Q: The target is the A2 globin subunit of the giant extracellular hemoglobin from Sedentaria, and the binder is a 64-residue minibinder.

Target sequence: MKSLIVFACLVAYAAADCTSLNRLLVKRQWAEAYGEGTNRELLGNRIWEDLFANMPDARGLFSRVNGNDIDSSEFQAHSLRVLGGLDMCVASLDDVPVLNALLARLNSQHDSRGIPAAGYPAFVASAISAVRATVGARSFDNDAWNSCMNQIVSGISG

Starting design: MTFKEALKGIREVAEEWFAGLYRILAEFKASAGKNVPKYLKELDELDDEVDRKFDALIRKYNNQ

Predicted starting complex, target first:
């Protein structure tokens, strides 16, 4: 318990707040990367390629959706479902009661899947990397994205 | 059906899902986050309907 209290304080101190301004910036940059219609598959592919490069063991969690072939129709449908779930969270960053309900639902959906605790922050890191690659590193706000995605990761991993 | 037709169908089902998500989300936000069980049930029903459509498309393509 004592080490967890110290760790929680250090984590809270190290993480910037997901402020109203940061929420607005994240929502705008997400819409730029995601809301371009036919480019949603491309954004998804960037995320999964980054995730599987950085955490190869994660690929086994997706065998039921053909994770060995991210270009397959099975995996593409899965990719769009995951992006839609993330989009709902990002769209609700400025509405905390709604966001918390959505995060609890996502936690419940994922709780039985045997995902290692490191899997959620790894996915979010890959999502951040994919958005950064899409909107351009020059305009990308690392602090805003990290602060707001940490809130989402905490809610999903619960 | 062809691979191109399967991907087009997947996009169309995904767009239906996104439209439903935004409709439910707008109502949930308008309620100020109240009536949580109602909106989560609507999301579950939408997910189930859309997943059935995805599965049907994928099954049809794989049976070629």
């Amino acid at each position: 318990m004592k080490s967890l209290i110290v760790f929680a304080c250090l984590v809270a101190y190290a993480a910037a707040d997901c402020t109203s301004l940061n929420r607005l910036l994240v929502k705008r940059q997400w819409a730029e990367a995601y809301g371009e219609g036919t480019n949603r598959e491309l954004l998804g592919n960037r995320i999964w390629e980054d995730l599987f490069a950085n955490m190869p063991d994660a690929r086994g969690l997706f065998s039921r959706v053909n994770g060995n072939d991210i270009d397959s129709s099975e995996f593409q449908a899965h990719s769009l479902r995951v992006l839609g779930g993330l989009d709902m969270c990002v769209a609700s960053l400025d509405d905390v009661p709604v966001l918390n309900a959505l995060l609890a639902r996502l936690n419940s959906q994922h709780d039985s899947r045997g995902i290692p605790a490191a899997g959620y922050p790894a996915f979010v890191a890959s999502a951040i990397s994919a958005v950064r690659a899409t909107v351009g590193a020059r305009s990308f706000d690392n602090d805003a994205w990290n602060s707001c995605m940490n809130q989402i990761v905490s809610g999903i991993s619960g | 059906m062809t691979f191109k037709e399967a991907l087009k169908g997947i996009r169309e089902v995904a767009e239906e899902w996104f439209a439903g998500l935004y409709r439910i989300l707008a109502e949930f936000k308008a309620s100020a986050g109240k009536n949580v069980p109602k909106y989560l049930k609507e999301l579950d029903e939408l997910d189930d309907e859309v997943d059935r459509k995805f599965d049907a498309l994928i099954r049809k393509y794989n049976n070629q």

How does this design sit on the target?

A: The structures and binding effects here all come from computation, so they are plausible estimates rather than measurements. The binder lays two helices against a mostly helical surface. On the first, Arg11 and Glu15 form salt bridges with target Glu41 and Arg40, while Trp17, Phe18 and Leu21 gather around target Gly84. Farther along, binder Phe28 rests on target Val98 and Ala101. On the second helix, Asp44 and Asp47 pair with target Arg105, and Asp51 with target Arg81. Binder Phe54 lies against target Ala77 and Arg81, and binder Ile58 against target Ser73 and Glu74.

Q: What happens on changing the binder's alanine 6 to leucine and phenylalanine 18 to leucine?

A: This mutant comes out ahead in the prediction and becomes the current lead. Binder Ala6 has no steady partner, whereas the longer leucine reaches target Ser73. Binder Leu18 keeps the phenylalanine's contact with target Tyr34 but gives up Arg40 and Gly84. Elsewhere, binder Tyr22 gains contact with target Ala91, and binder Asn62 loses its hydrogen bond to target Glu74. Both mutations carry forward, though neither can take the credit alone.

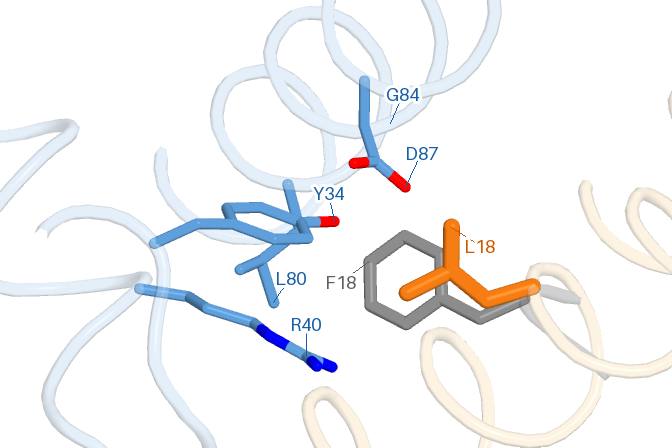
Phenylalanine 18 to leucine, with the old side chain gray, the new one orange, and target Tyr34, Arg40, Leu80, Gly84 and Asp87 blue. Each close-up shows one of several predicted models, with close polar atoms joined by dashes; the text goes by what most predictions agree on, which may be fewer bonds.

Q: On that background, what about phenylalanine 28 to tyrosine?

A: It is predicted to diminish binding sharply. Binder Phe28 touches target Val98 and Ala101, but tyrosine keeps only Val98, and neighboring binder Lys29 loses its hydrogen bond to the backbone of target Ala91. The added hydroxyl probably suits this nonpolar patch poorly.

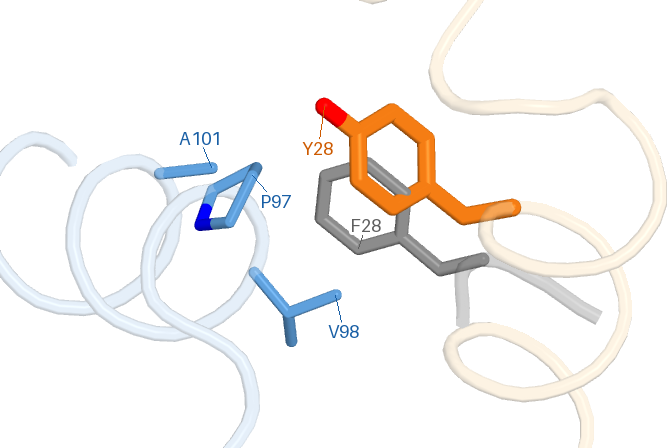
Phenylalanine 28 to tyrosine, beside target Pro97, Val98 and Ala101.

Q: How does leucine 7 to asparagine fare together with alanine 14 to phenylalanine?

A: The pair comes out far behind the current lead in the prediction. Binder position 7 trades packing against target Ser73 and Gln76 for a hydrogen bond to Ser73. Binder Phe14 touches target Leu80, as alanine already does, so its bulk finds no new partner. Lost packing or crowding could be responsible, and this mutant cannot separate them.

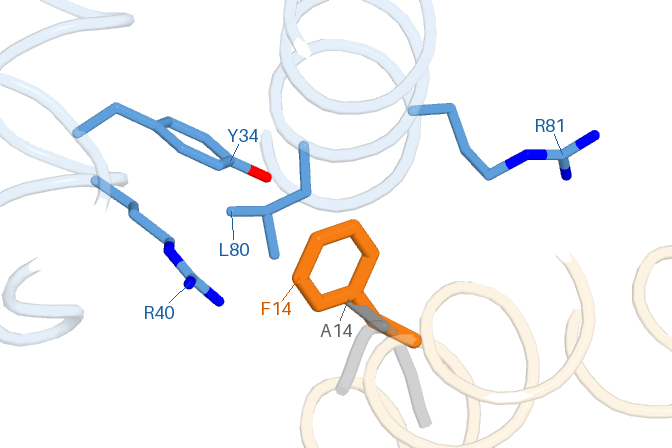
Alanine 14 to phenylalanine, with target Tyr34, Arg40, Leu80 and Arg81.

Q: And phenylalanine 54 to leucine, on the second helix?

A: That is predicted to destabilize the complex severely. The binder's ring lies against target Ala77 and Arg81, while leucine only grazes them. Both side chains are hydrophobic, so the reach and flat face of the ring seem to be what matters.

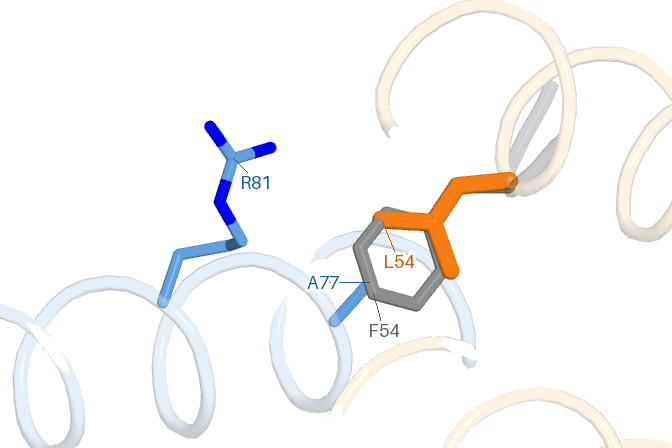
Phenylalanine 54 to leucine, next to target Ala77 and Arg81.

Q: What comes of leucine 6 to isoleucine with leucine 43 to aspartate?

A: In the prediction, this mutant falls far behind. In the current lead, Leu6 touches target Ser73, and Leu43 lies against target Arg105 while hydrogen bonding to it through the backbone. The mutant has no reliable placement on the target, so its contacts cannot be read. Aspartate might be costly where a nonpolar side chain sits, but the branching change at position 6 may also contribute.

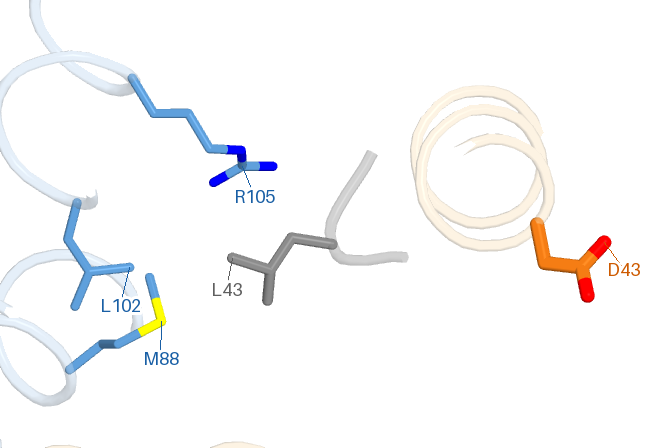
Leucine 43 to aspartate, with the mutant laid onto the earlier design's pose, near target Met88, Leu102 and Arg105.

Q: What does isoleucine 58 to leucine do?

A: It is predicted to diminish binding greatly. Binder Ile58 sits against target Ser73 and Glu74, and with leucine the binder's position becomes uncertain. The two residues differ only in branching, which suggests that shape matters here.

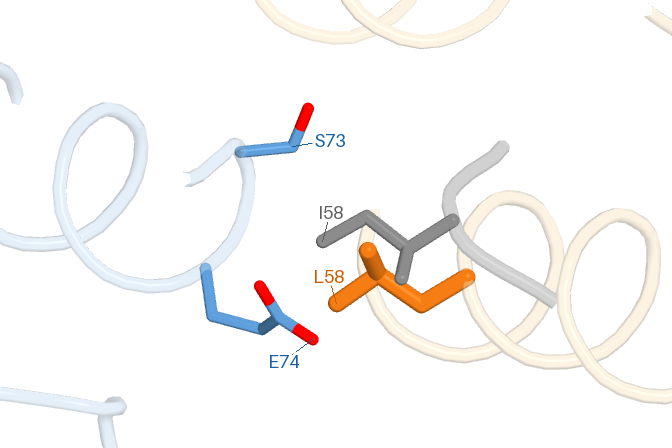
Isoleucine 58 to leucine, beside target Ser73 and Glu74.

Q: How about aspartate 44 to leucine?

A: This mutation is predicted to destabilize the complex badly. Binder Asp44 forms a salt bridge with target Arg105, which an uncharged leucine cannot make. No trustworthy bound arrangement emerges, so the lost charge pair is only a likely explanation.

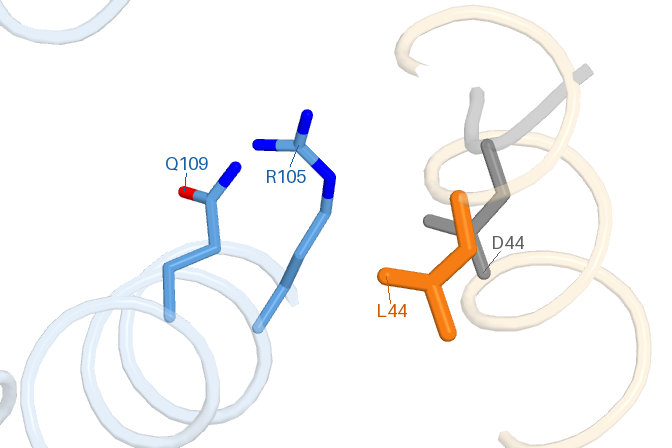
Aspartate 44 to leucine, with target Arg105 and Gln109.

Q: Back at position 58, what about isoleucine 58 to valine?

A: Valine comes out far behind in the prediction, again without a dependable pose. It keeps isoleucine's branching near the backbone but is a carbon shorter. Taken with the leucine mutant, this suggests that fitting against target Ser73 and Glu74 takes both the length and the shape of isoleucine.

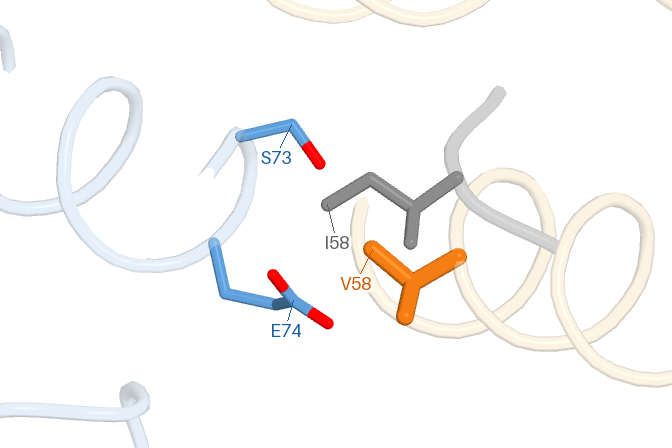
Isoleucine 58 to valine, beside target Ser73 and Glu74.

Q: What is the effect of arginine 11 to lysine plus alanine 14 to isoleucine?

A: Together they are predicted to diminish binding. Binder Lys11 keeps the salt bridge to target Glu41 and touches Leu80 in place of Gly37. Binder Ile14 retains target Leu80 and adds Arg81. Farther along the helix, however, Trp17 loses target Gly84 and Tyr22 loses its hydrogen bond to target Asp87, so a shift in seating may outweigh the local gains.

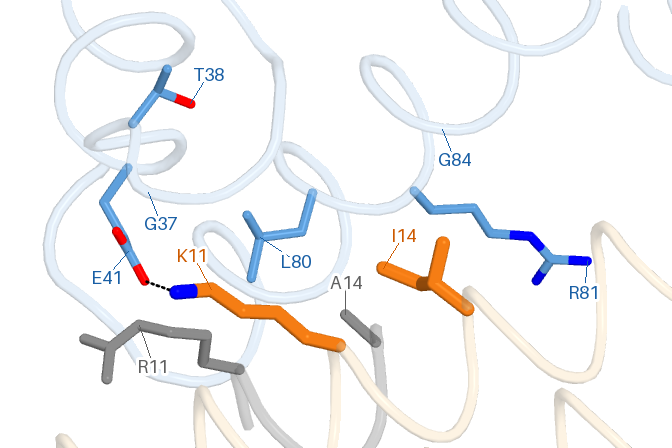
Arginine 11 to lysine and alanine 14 to isoleucine, with target Gly37, Glu41, Leu80 and Arg81.

Q: And arginine 11 to lysine by itself?

A: Alone, it lands far behind the current lead in the prediction. Binder Lys11 still touches target Glu41, but the salt bridge and the contact with target Gly37 are gone. Arginine's longer reach and broad charged tip probably hold that pairing more readily. The double mutant's milder loss suggests that Ile14 partly compensates when lysine is present.

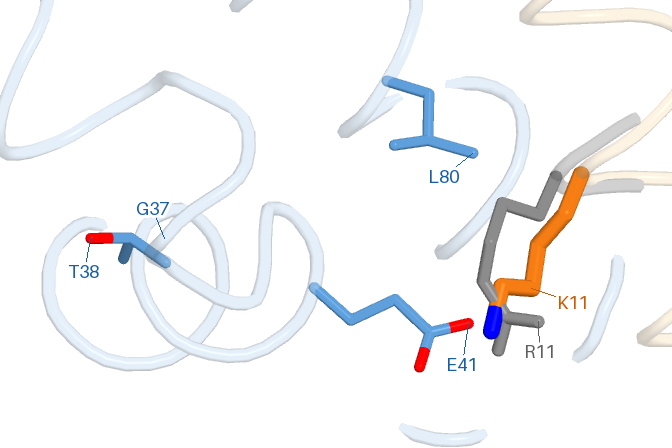
Arginine 11 to lysine, near target Gly37, Thr38, Glu41 and Leu80.

Q: Where does aspartate 47 to glutamine come out?

A: It comes out behind in the prediction. In the current lead, Asp47 forms salt bridges with both Arg81 and Arg105 of the target. Glutamine instead hydrogen bonds to target Arg105 and Gln109, and these neutral bonds apparently do not replace a negative charge between arginines.

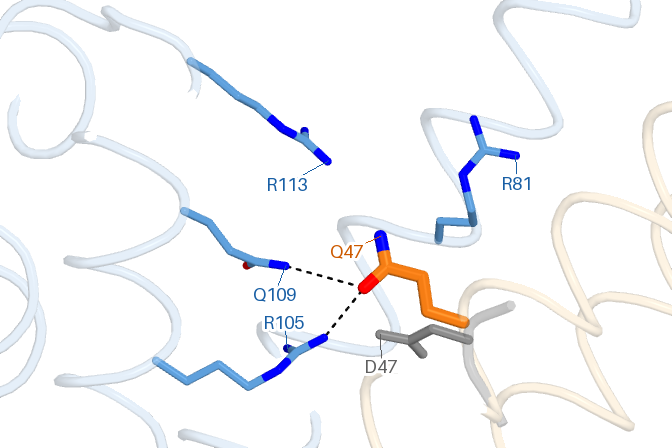
Aspartate 47 to glutamine, among target Arg81, Arg105, Gln109 and Arg113.

Q: What about glycine 33 to aspartate, in the binder's loop?

A: It is predicted to destabilize the complex strongly. Binder Gly33 only brushes target Pro97 and Val98, and aspartate finds no steady partner. Nearby, binder Lys29 loses its hydrogen bond to the backbone of target Ala91 and its contact with Ser92. Glycine may allow a turn that aspartate strains, which would disturb the interface indirectly.

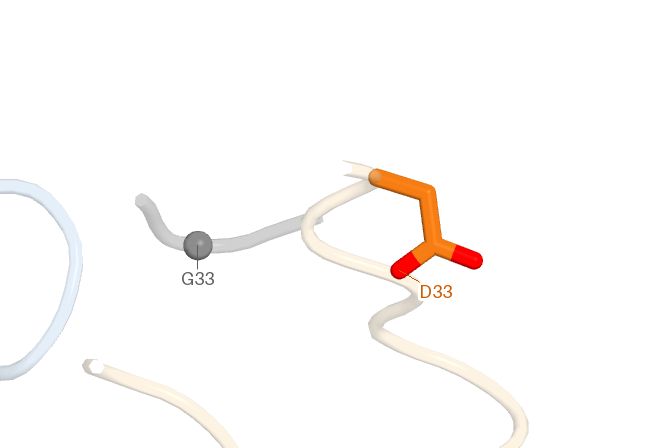
Glycine 33 to aspartate, with the old binder laid onto the new pose and no target residue close enough to draw.

Q: How does aspartate 44 to asparagine compare?

A: The mutation is predicted to diminish binding by a wide margin. Binder Asn44 is about the size of aspartate and still reaches target Arg105, but a hydrogen bond replaces the salt bridge. Alongside the leucine mutant, this points to the charge itself as the requirement.

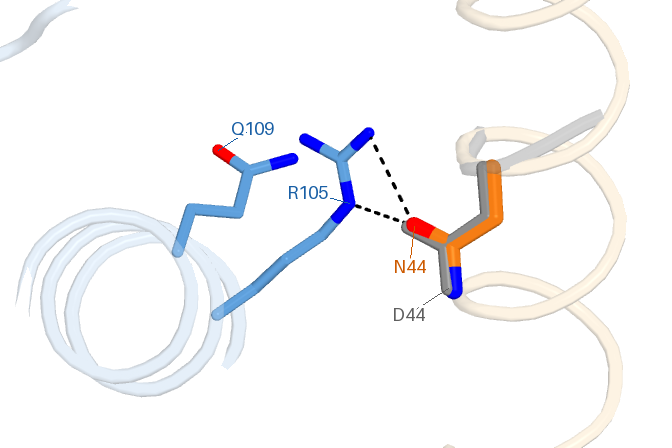
Aspartate 44 to asparagine, with target Arg105 and Gln109.

Q: What happens with alanine 14 to methionine?

A: The prediction puts it far behind. Binder Ala14 sits against target Leu80, and with methionine no convincing bound pose appears. A long side chain may not fit here, although the isoleucine mutant cautions against assuming that all added bulk is harmful.

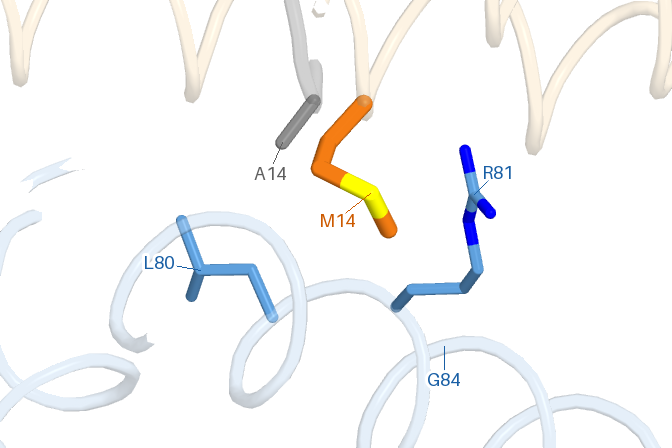
Alanine 14 to methionine, near target Leu80, Arg81 and Gly84.

Q: And leucine 43 to phenylalanine?

A: This is predicted to boost binding, and the mutant becomes the current lead. Binder Phe43 stays against target Arg105, without the earlier backbone hydrogen bond, and extends to target Met88 and Leu102. The larger ring plausibly covers a hydrophobic patch beyond leucine's reach.

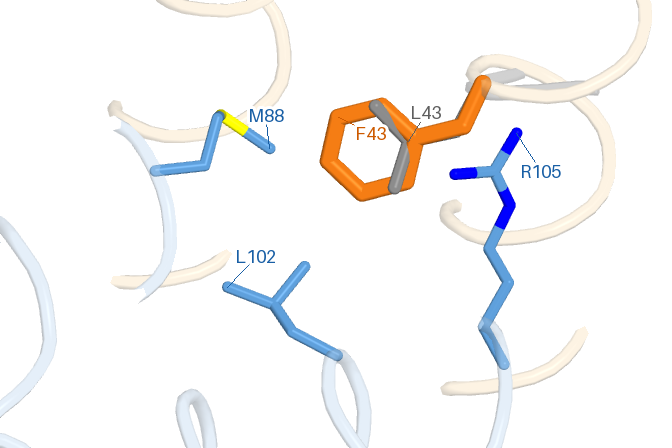
Leucine 43 to phenylalanine, with target Met88, Leu102 and Arg105.

Q: With Phe43 in place, what does leucine 46 to alanine do?

A: It comes out ahead in the prediction and joins the current lead. Neither side chain has a steady contact with the target. Elsewhere, binder Lys29 gains a salt bridge with target Asp94 but also approaches the like-charged target Lys27. Binder Leu40 gains target Ala101, while binder Phe43 loses target Met88. These mixed shifts do not clearly explain the improvement.

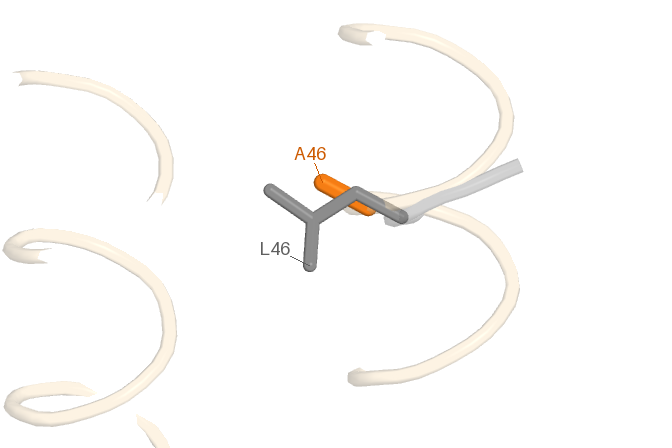
Leucine 46 to alanine, with no target residue near enough to draw.

Q: What about tryptophan 17 to glutamine?

A: That change is predicted to destabilize the complex. Binder Trp17 covers target Arg81 and Gly84, whereas glutamine makes no lasting contact, and binder Lys29 also loses its salt bridge to target Asp94. A glycine leaves an open spot on a helix surface, which a broad ring probably fills better than a flexible polar chain.

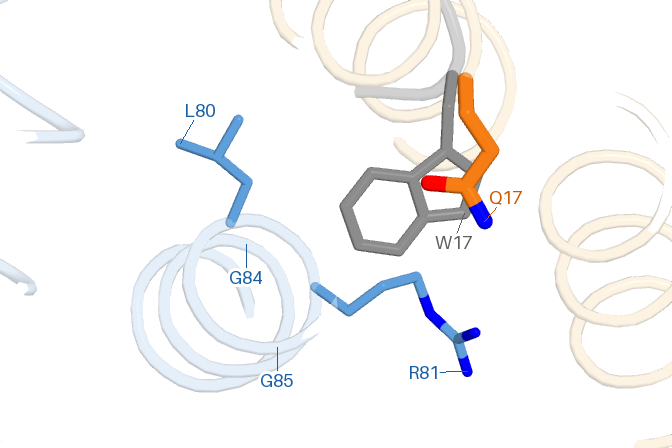
Tryptophan 17 to glutamine, beside target Leu80, Arg81, Gly84 and Gly85.

Q: How do phenylalanine 3 to histidine and arginine 23 to lysine fare?

A: They come out about level in the prediction, so the current lead stays as it is. Binder Phe3 rests on target Ser72 and Ser73, while histidine only skims these and Asp71. Binder position 23 has no steady contact either way. Both positions seem tolerant of these changes, unless their effects cancel.

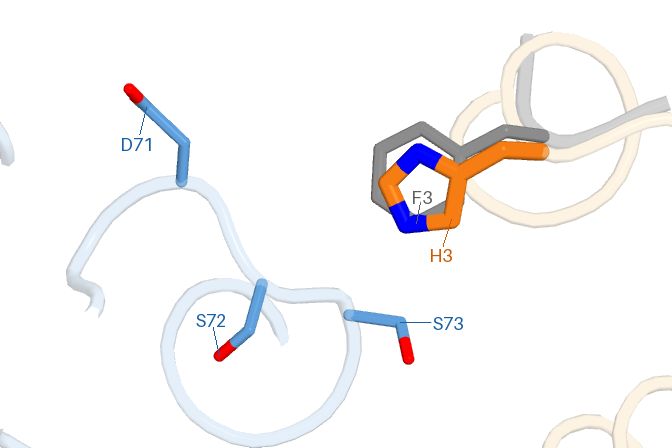
Phenylalanine 3 to histidine, near target Asp71, Ser72 and Ser73.

Q: Which design is best overall?

A: It is the one carrying alanine 6 to leucine, phenylalanine 18 to leucine, leucine 43 to phenylalanine and leucine 46 to alanine. It comes out far ahead of the start in the prediction, with a confidently modelled interface.

Its sequence is: MTFKELLKGIREVAEEWLAGLYRILAEFKASAGKNVPKYLKEFDEADDEVDRKFDALIRKYNNQ

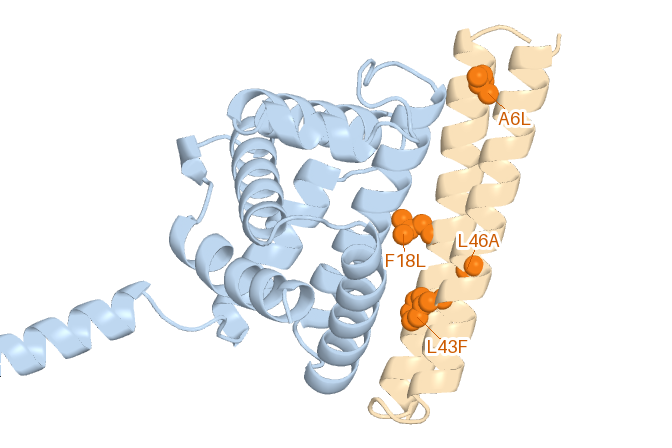
The whole final complex, with the target pale blue, the binder pale orange, and side chains that differ from the start as orange spheres.

Q: So what does this target want from a binder?

A: The predictions favor negative charge facing target Arg81 and Arg105, supplied by binder Asp44 and Asp47 alongside Asp51, and an arginine at binder position 11 for target Glu41. Around these, they favor aromatic rings: binder Trp17 over target Arg81 and Gly84, Phe28 on target Val98 and Ala101, Phe43 against target Leu102 and Arg105, and Phe54 on target Ala77. The binder also does best with isoleucine at 58, glycine at 33, alanine at 46, and leucines at 6 and 18, which are judged only as a pair.

They argue against neutralizing Asp44 or Asp47, adding a hydroxyl at 28, removing the ring at 17 or 54, or placing methionine at 14. Chemical similarity offers little protection at this interface, where even arginine to lysine or isoleucine to leucine can carry a large predicted cost.